# Substitutions in a minibinder against peptidoglycan-associated lipoprotein

The target was the peptidoglycan-associated lipoprotein of Candidatus Rokubacteria bacterium.

Target sequence: MSPAAPGPTPPAPSAGGPSVAAVPPAALPAPIRNVLSDVHFAFDQANLTPEVRRALDELAAALKGFPALSLLIEGHADERGTAEYNLALGARRAEAVKAYLVDVGIDPTRLDVISFGNERPLDPEHNETAWALNRRAHFVARSR

Starting binder: MPRELSAEEFKRLLEEVLRRGVVRDLFLEVKDGVLYFRVNGEKVFVKDPRALEIYREFLRSLR

In silico complex, binder last:
Amino acid sequence: MSPAAPGPTPPAPSAGGPSVAAVPPAALPAPIRNVLSDVHFAFDQANLTPEVRRALDELAAALKGFPALSLLIEGHADERGTAEYNLALGARRAEAVKAYLVDVGIDPTRLDVISFGNERPLDPEHNETAWALNRRAHFVARSR
Amino acid sequence: MPRELSAEEFKRLLEEVLRRGVVRDLFLEVKDGVLYFRVNGEKVFVKDPRALEIYREFLRSLR
Repeated sequence: MSPAAPGPTPPAPSAGGPSVAAVPPAALPAPIRNVLSDVHFAFDQANLTPEVRRALDELAAALKGFPALSLLIEGHADERGTAEYNLALGARRAEAVKAYLVDVGIDPTRLDVISFGNERPLDPEHNETAWALNRRAHFVARSR
Repeated sequence: MPRELSAEEFKRLLEEVLRRGVVRDLFLEVKDGVLYFRVNGEKVFVKDPRALEIYREFLRSLR
């Protein structure tokens, strides 16, 4: 009947954040920090290229060494198309990344997904260089 | 069998997600302008056209 420790009271970020605090990059172990780069997608695609799969293999290997970490996988799109379309495309991108990490051995309870669609461009300019940067999955490391 | 939510029920659901602070099992699909969600194992959808802007405001509330 005794409650466990103070488990469900994270130091919440301000009103907009999930309960689990992001781990700042400087606080991450170097093996994790070195593999958390964004992965990118071709226009209108959610498939994982061989280059992306190799990056995810490295990420998975590092995650296996640090079982206390989890990831939020953010899916993003460039500005072209409707907001609805881009929300769905970002979701497909984030889910494709999660599915791959699970396939290579990461516990699915360590992986959460969200789509920002085109709401959070990395580069807001209107050219192919910016759009290529925005077509991405971004990783936020969090403590379990 | 997705359960249909009104715009107000959807807003309350998203507010609960923010209040709990845990984004678990939150999956989004958009089909024909309709938002379909799976939240903690429950599948829901919202036909009200306000749903998209409600969801976009939720995203802006996240850090």

All structures and outcomes below were predicted by computation, and none was measured experimentally.

## The binder's loops and second helix

The first mutant carried leucine in place of Arg24, a binder loop residue that lay against the target's Asp112 and formed a salt bridge with it. Versus the starting design, it was probably an equally good binder, and the start remained the incumbent, or best design so far. Leu24 only grazed target Val113, but a new salt bridge from binder Arg38 to target Glu95 may have offset the loss.

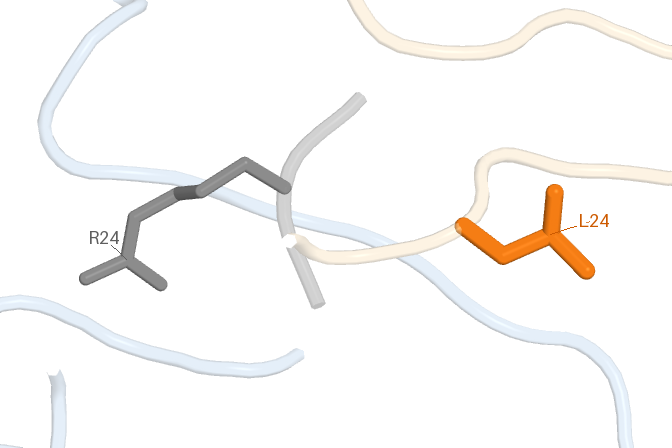
Leucine (orange) in place of Arg24 (gray), with the old binder laid onto the new pose and no target residue (otherwise blue) near enough to draw. Dashes in these pictures mark polar contacts in a single prediction; a bond that most other predictions lack is treated as absent in the text.

The next mutant had leucine in place of the C-terminal Arg63, which brushed target Arg120. It was expected to come out level with the incumbent and was not kept. Leucine made the same marginal contact, suggesting that the terminal side chain contributed little.

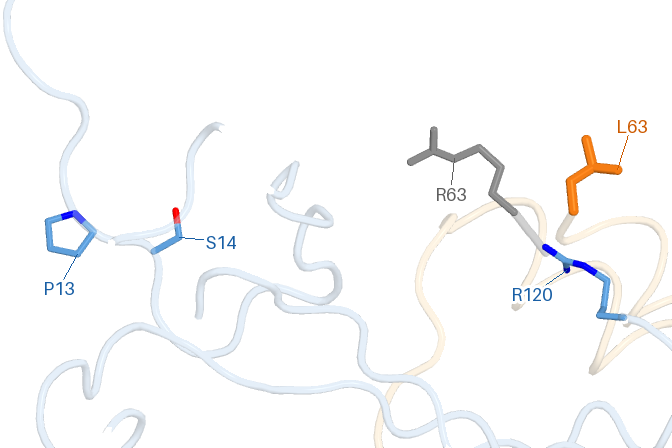
Leucine in place of Arg63, with target Pro13, Ser14 and Arg120.

Tyrosine in place of Gly21, lysine in place of Val39 and glutamate in place of Ser61 came together. The loop glycine lightly touched target Val20; the others, in the third strand and second helix, had no steady target contact. This binder was predicted to bind less tightly than the incumbent. It could not be placed reliably on the target, and the sparse original contacts did not explain why.

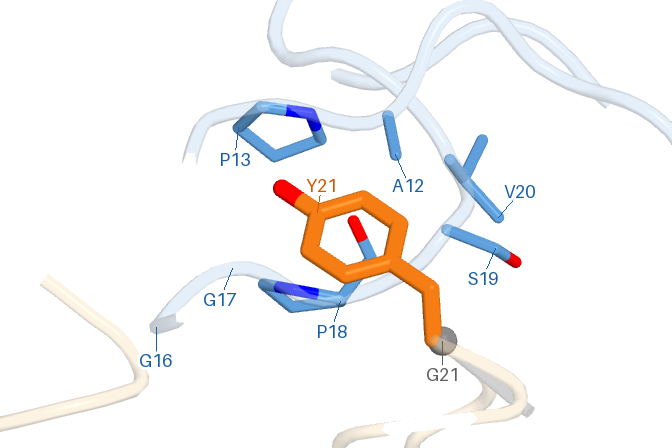
Tyrosine in place of Gly21, laid onto the earlier pose near target Pro18, Ser19 and Val20.

Asparagine in place of Tyr55 altered a second-helix residue that rested on target Leu87. Compared with the incumbent, this mutant was probably the weaker binder. No dependable binding geometry emerged, plausibly because a short polar amide could not cover the leucine as the aromatic ring had.

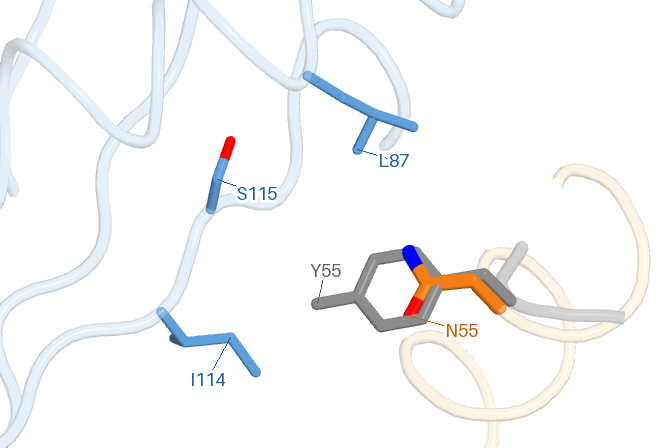
Asparagine in place of Tyr55, laid onto the earlier pose beside target Leu87, Ile114 and Ser115.

Serine in place of Val23 changed a loop residue that skimmed target Asp112 and Arg142. The prediction put it level with the incumbent, which was retained. The binder shifted, Ser23 kept those faint contacts and grazed target Val20, and binder Val22 gained a backbone hydrogen bond to target Arg142. The valine side chain therefore seemed dispensable in this design.

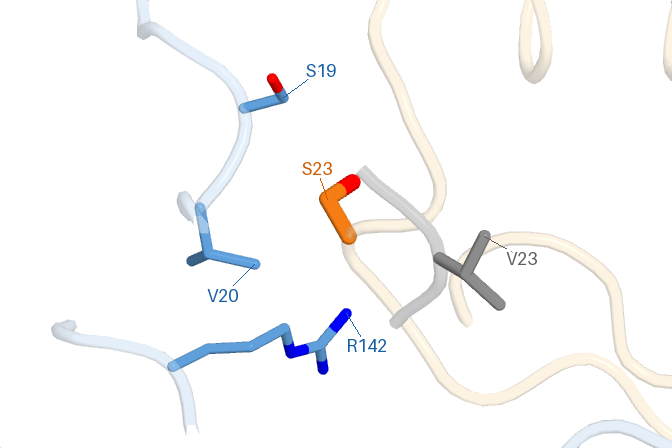
Serine in place of Val23, with the old binder laid onto the new pose near target Ser19, Val20 and Arg142.

## The binder's strands and adjoining contacts

One mutant combined methionine in place of Leu18, glutamate in place of Leu26 and methionine in place of Arg56. Leu18, in the first helix, had no steady target contact; Leu26, in the second strand, grazed target Val113; and Arg56, in the second helix, formed a salt bridge with target Glu119. Following these substitutions, the binder was expected to bind less tightly. Its position became uncertain, perhaps through the lost ion pair or the new charge on the strand.

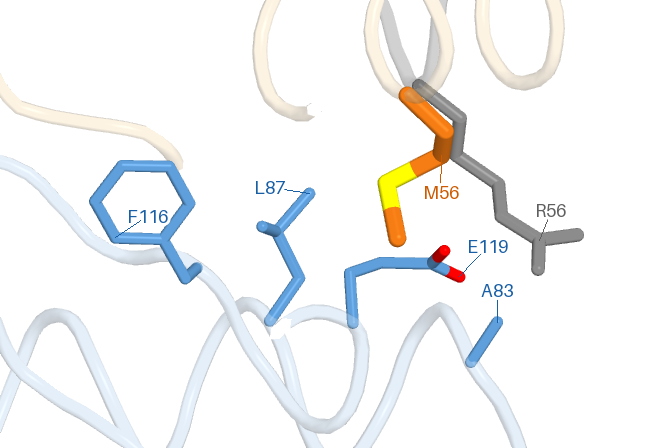
Methionine in place of Arg56, with target Ala83, Leu87, Phe116 and Glu119.

Another had histidine in place of loop residue Val22 and, in the second strand, tryptophan in place of Phe27 and isoleucine in place of Leu28. Val22 had brushed target Ser19, while Phe27 and Leu28 lay on target Glu95 and Leu87, respectively. Versus the incumbent, it was predicted to be a far stronger binder, and all three substitutions were carried forward.

In a shifted pose, His22 met target Val20, Trp27 covered target Ala91 and Val113, and Ile28 nestled among target Glu84, Leu87 and Ala88. Binder Leu26 gained a main-chain hydrogen bond with the backbone of target Ser115. Closer packing and strand pairing probably both helped, although no single substitution could be credited.

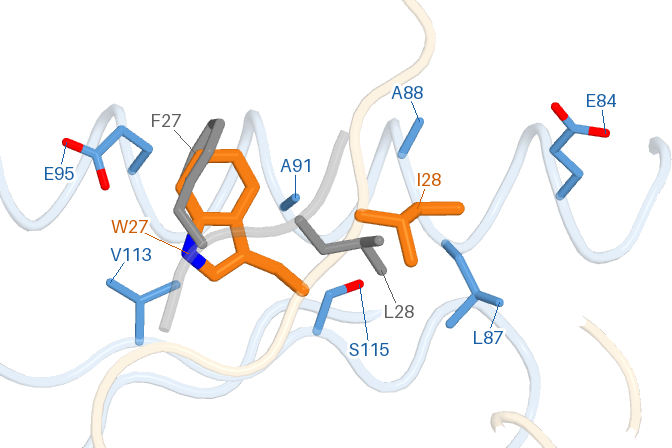
Isoleucine in place of Leu28 and tryptophan in place of Phe27, with target Glu84, Leu87, Ala88, Ala91 and Val113.

Valine in place of His22, which lay on target Val20, was then paired with isoleucine in place of Leu35, a third-strand residue just reaching target Glu84. This mutant was expected to come out ahead, and it became the incumbent. Val22 held no steady contact, whereas Ile35 settled against Glu84. The histidine contact thus appeared unnecessary, and β-branched isoleucine may have suited the strand, though the two effects were not separated.

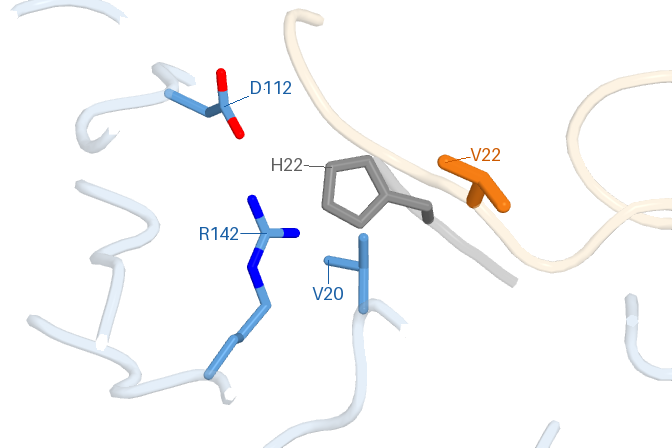
Valine in place of His22, with target Val20, Asp112 and Arg142.

Arginine in place of Leu26 accompanied glutamine in place of Arg56. Leu26 now lay on target Ile114 and shared backbone hydrogen bonds with target Val113 and Ser115; Arg56 touched target Ala83 and paired with target Glu119. The resulting binder was predicted to bind far less tightly. No reliable complex emerged, possibly because a charge suited the nonpolar Ile114 poorly, or because neutral glutamine could not sustain the salt bridge.

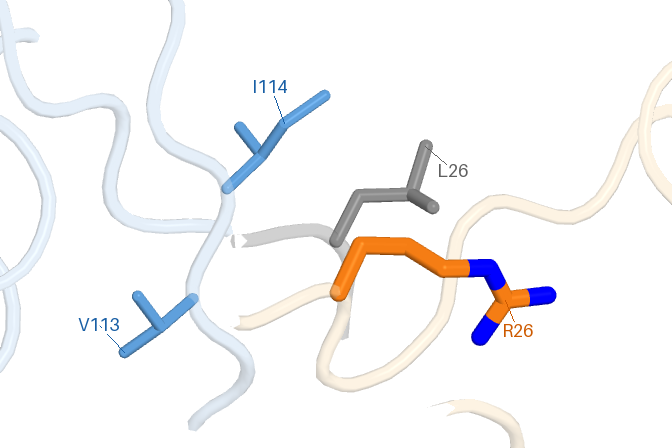
Arginine in place of Leu26, laid onto the earlier pose beside target Val113 and Ile114.

The following mutant carried tyrosine in place of Gly21, phenylalanine in place of Trp27 and alanine in place of Ile28. Gly21 had no steady partner, Trp27 covered target Ala91 and Val113, and Ile28 contacted target Glu84, Leu87 and Ala88. Against the incumbent, it was modelled as a much weaker binder.

The binder moved: Tyr21 reached target Ser14, Phe27 only grazed target Glu95, and Ala28 lost steady contact. Hydrogen bonds from binder Asp25 to target Val113 and from binder Leu26 to target Ser115 disappeared. Alanine was plausibly too small to anchor the strand, although the other substitutions may have contributed.

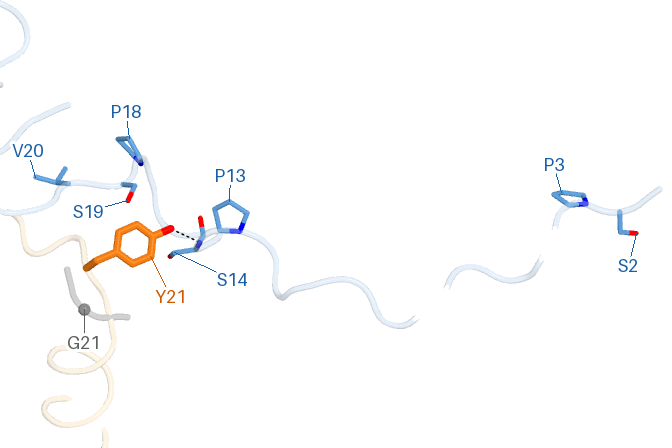
Tyrosine in place of Gly21, with target residues including Pro13, Ser14 and Val20.

## The binder's helices

Glutamate in place of Arg60 reversed the charge of a second-helix residue that formed a salt bridge with target Glu119. The mutant was expected to fall behind the incumbent. Glu60 sat close to Glu119, so repulsion between carboxylates had probably replaced an attraction.

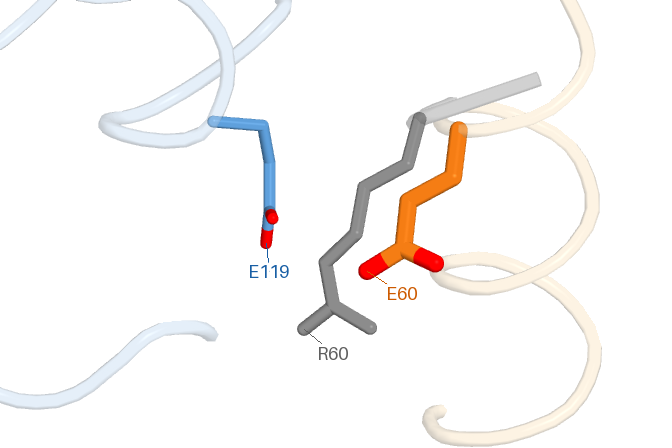
Glutamate in place of Arg60, with target Glu119.

Phenylalanine in place of the binder's Arg20 changed a first-helix position with no lasting target contact. This binder was predicted to bind about as tightly as the incumbent and was not adopted. The ring likewise found no partner, consistent with a position outside the interface.

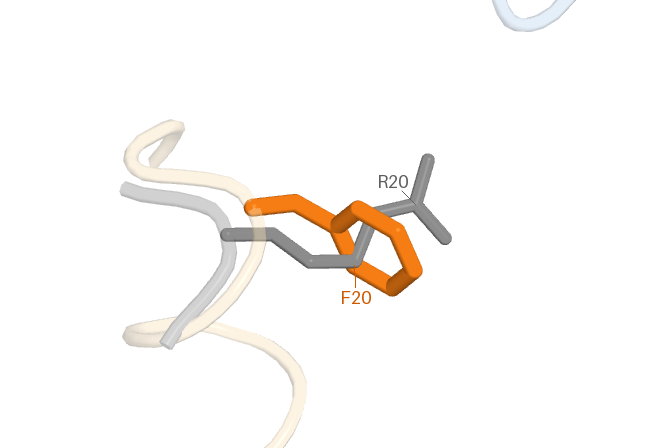
Phenylalanine in place of Arg20, with the old binder laid onto the new pose and no target residue near enough to draw.

Proline in place of loop residue Asp25 was combined with methionine in place of Leu52 and glycine in place of Leu59, both in the second helix. Asp25 had hydrogen-bonded to the backbone of target Val113, near the like-charged target Asp112; the leucines rested on target Glu84 and Phe116, respectively. Versus the incumbent, this was predicted to be a far weaker binder. Its placement was unresolved. Glycine could have uncovered Phe116 and loosened the helix, while proline could have distorted the approach to the strand.

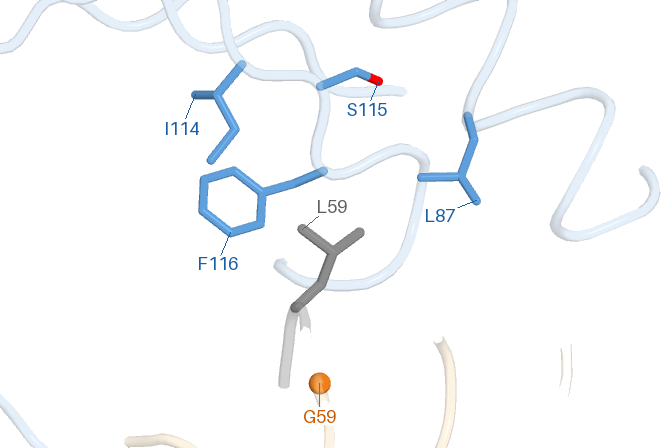
Glycine in place of Leu59, laid onto the earlier pose near target Leu87, Ile114 and Phe116.

## The second strand and its preceding loop

Phenylalanine in place of Trp27, which covered target Ala91 and Val113, was next made alone. It was expected to come out ahead of the incumbent and was carried forward. Phe27 kept both contacts and added target Glu95, suggesting that the smaller ring fitted better between the target's helix and strand. It was therefore unlikely to explain, by itself, the earlier loss alongside Tyr21 and Ala28.

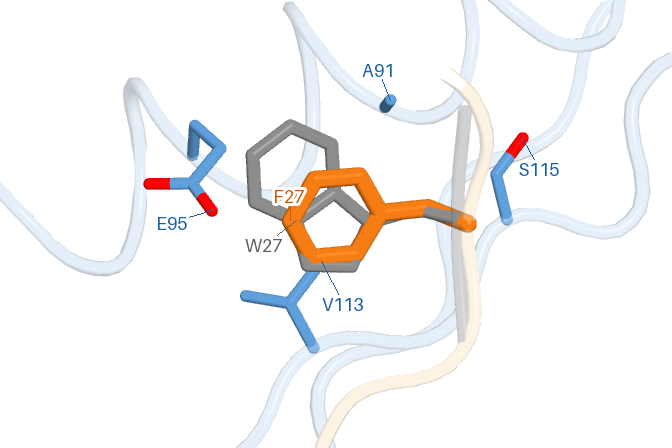
Phenylalanine in place of Trp27, with target Ala91, Glu95, Val113 and Ser115.

Asparagine in place of Leu26 changed the residue that lay on target Ile114 and paired with the backbone of target Val113 and Ser115. After this substitution, the binder was predicted to bind far less tightly. No trustworthy pose remained. Although the hydrogen bonds belonged to the main chain, they probably depended on a nonpolar side chain holding the strand in place.

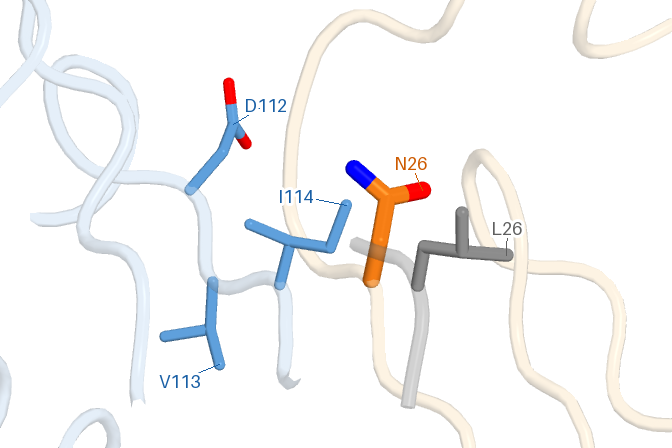
Asparagine in place of Leu26, laid onto the earlier pose beside target Asp112, Val113 and Ile114.

Another mutant had lysine in place of Arg20, histidine in place of Arg24 and methionine in place of Ile28. Arg20 had no steady contact, Arg24 paired with target Asp112 near the like-charged target Arg142, and Ile28 sat among target Glu84, Leu87 and Ala88. Relative to the incumbent, it was computed to be a much weaker binder.

Lys20 stayed unengaged, His24 touched Asp112 without a salt bridge, and Met28 retained only Leu87. Binder Leu59 gained target Ile114, but binder Ile35 left Glu84, and binder Asp25 and Leu26 lost their respective hydrogen bonds to target Val113 and Ser115. Flexible methionine may have seated the strand poorly, though its effect was not isolated.

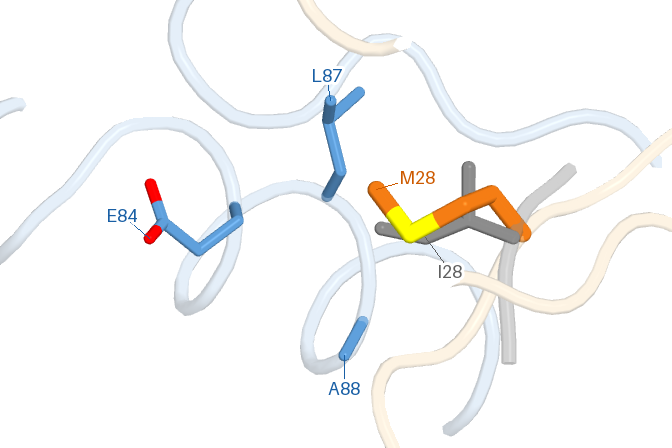
Methionine in place of Ile28, with target Glu84, Leu87 and Ala88.

Proline in place of Asp25 was also paired with valine in place of Leu26. Both original residues hydrogen-bonded to target Val113, and Leu26 also engaged target Ile114 and Ser115. This mutant was expected to come out far behind the incumbent. In the shifted complex, Pro25 grazed Ile114 and Val26 lay on Val113 without the backbone pairing. Binder Phe27 slid from target Ala91 and Val113 to Leu87 and Ala88, and binder Val23 lost its backbone hydrogen bond to target Arg142. Either proline, which lacks an amide hydrogen, or the shorter valine could have displaced the strand.

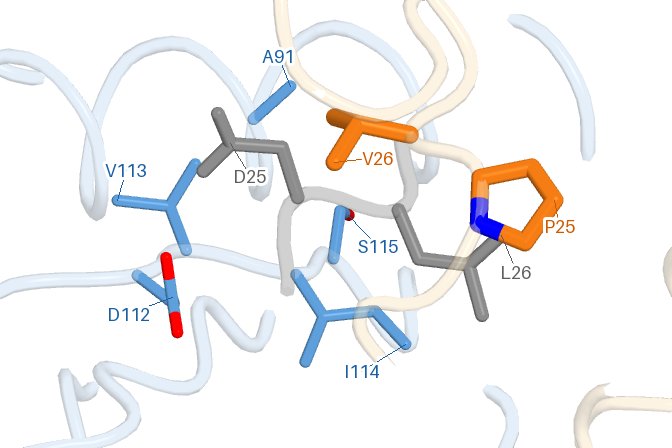
Valine in place of Leu26 and proline in place of Asp25, with target Ala91, Val113, Ile114 and Ser115.

## The interface as a whole

The best design was the mutant that introduced phenylalanine alone in place of Trp27: MPRELSAEEFKRLLEEVLRRGVVRDLFIEVKDGVIYFRVNGEKVFVKDPRALEIYREFLRSLR

It was predicted to bind far more strongly than the start, with a confidently modelled interface, yet differed only by isoleucine in place of Leu28 and of Leu35.

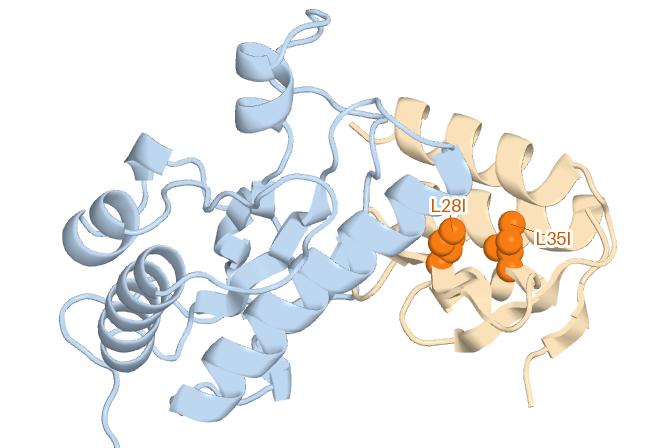
The final complex, with the target pale blue, the binder pale orange and side chains differing from the start as orange spheres.

The predictions favored a binder strand paired with the backbone of target Val113 and Ser115 and secured by nonpolar side chains: leucine at position 26 on target Ile114, phenylalanine rather than tryptophan at 27 on target Ala91, Glu95 and Val113, and isoleucine at 28 among target Glu84, Leu87 and Ala88, with isoleucine at 35 also against Glu84. In the second helix, they favored tyrosine at 55 over target Leu87, leucine at 59 on target Phe116, and arginines at 56 and 60 facing target Glu119.

They most directly disfavored asparagine at binder position 26 or 55 and a negative charge at 60. Proline at 25, charged residues or valine at 26, alanine or methionine at 28, neutral residues at 56 and glycine at 59 also appeared unfavorable, but were seen only in combinations. Single substitutions at binder positions 20, 23, 24 and 63 made little predicted difference.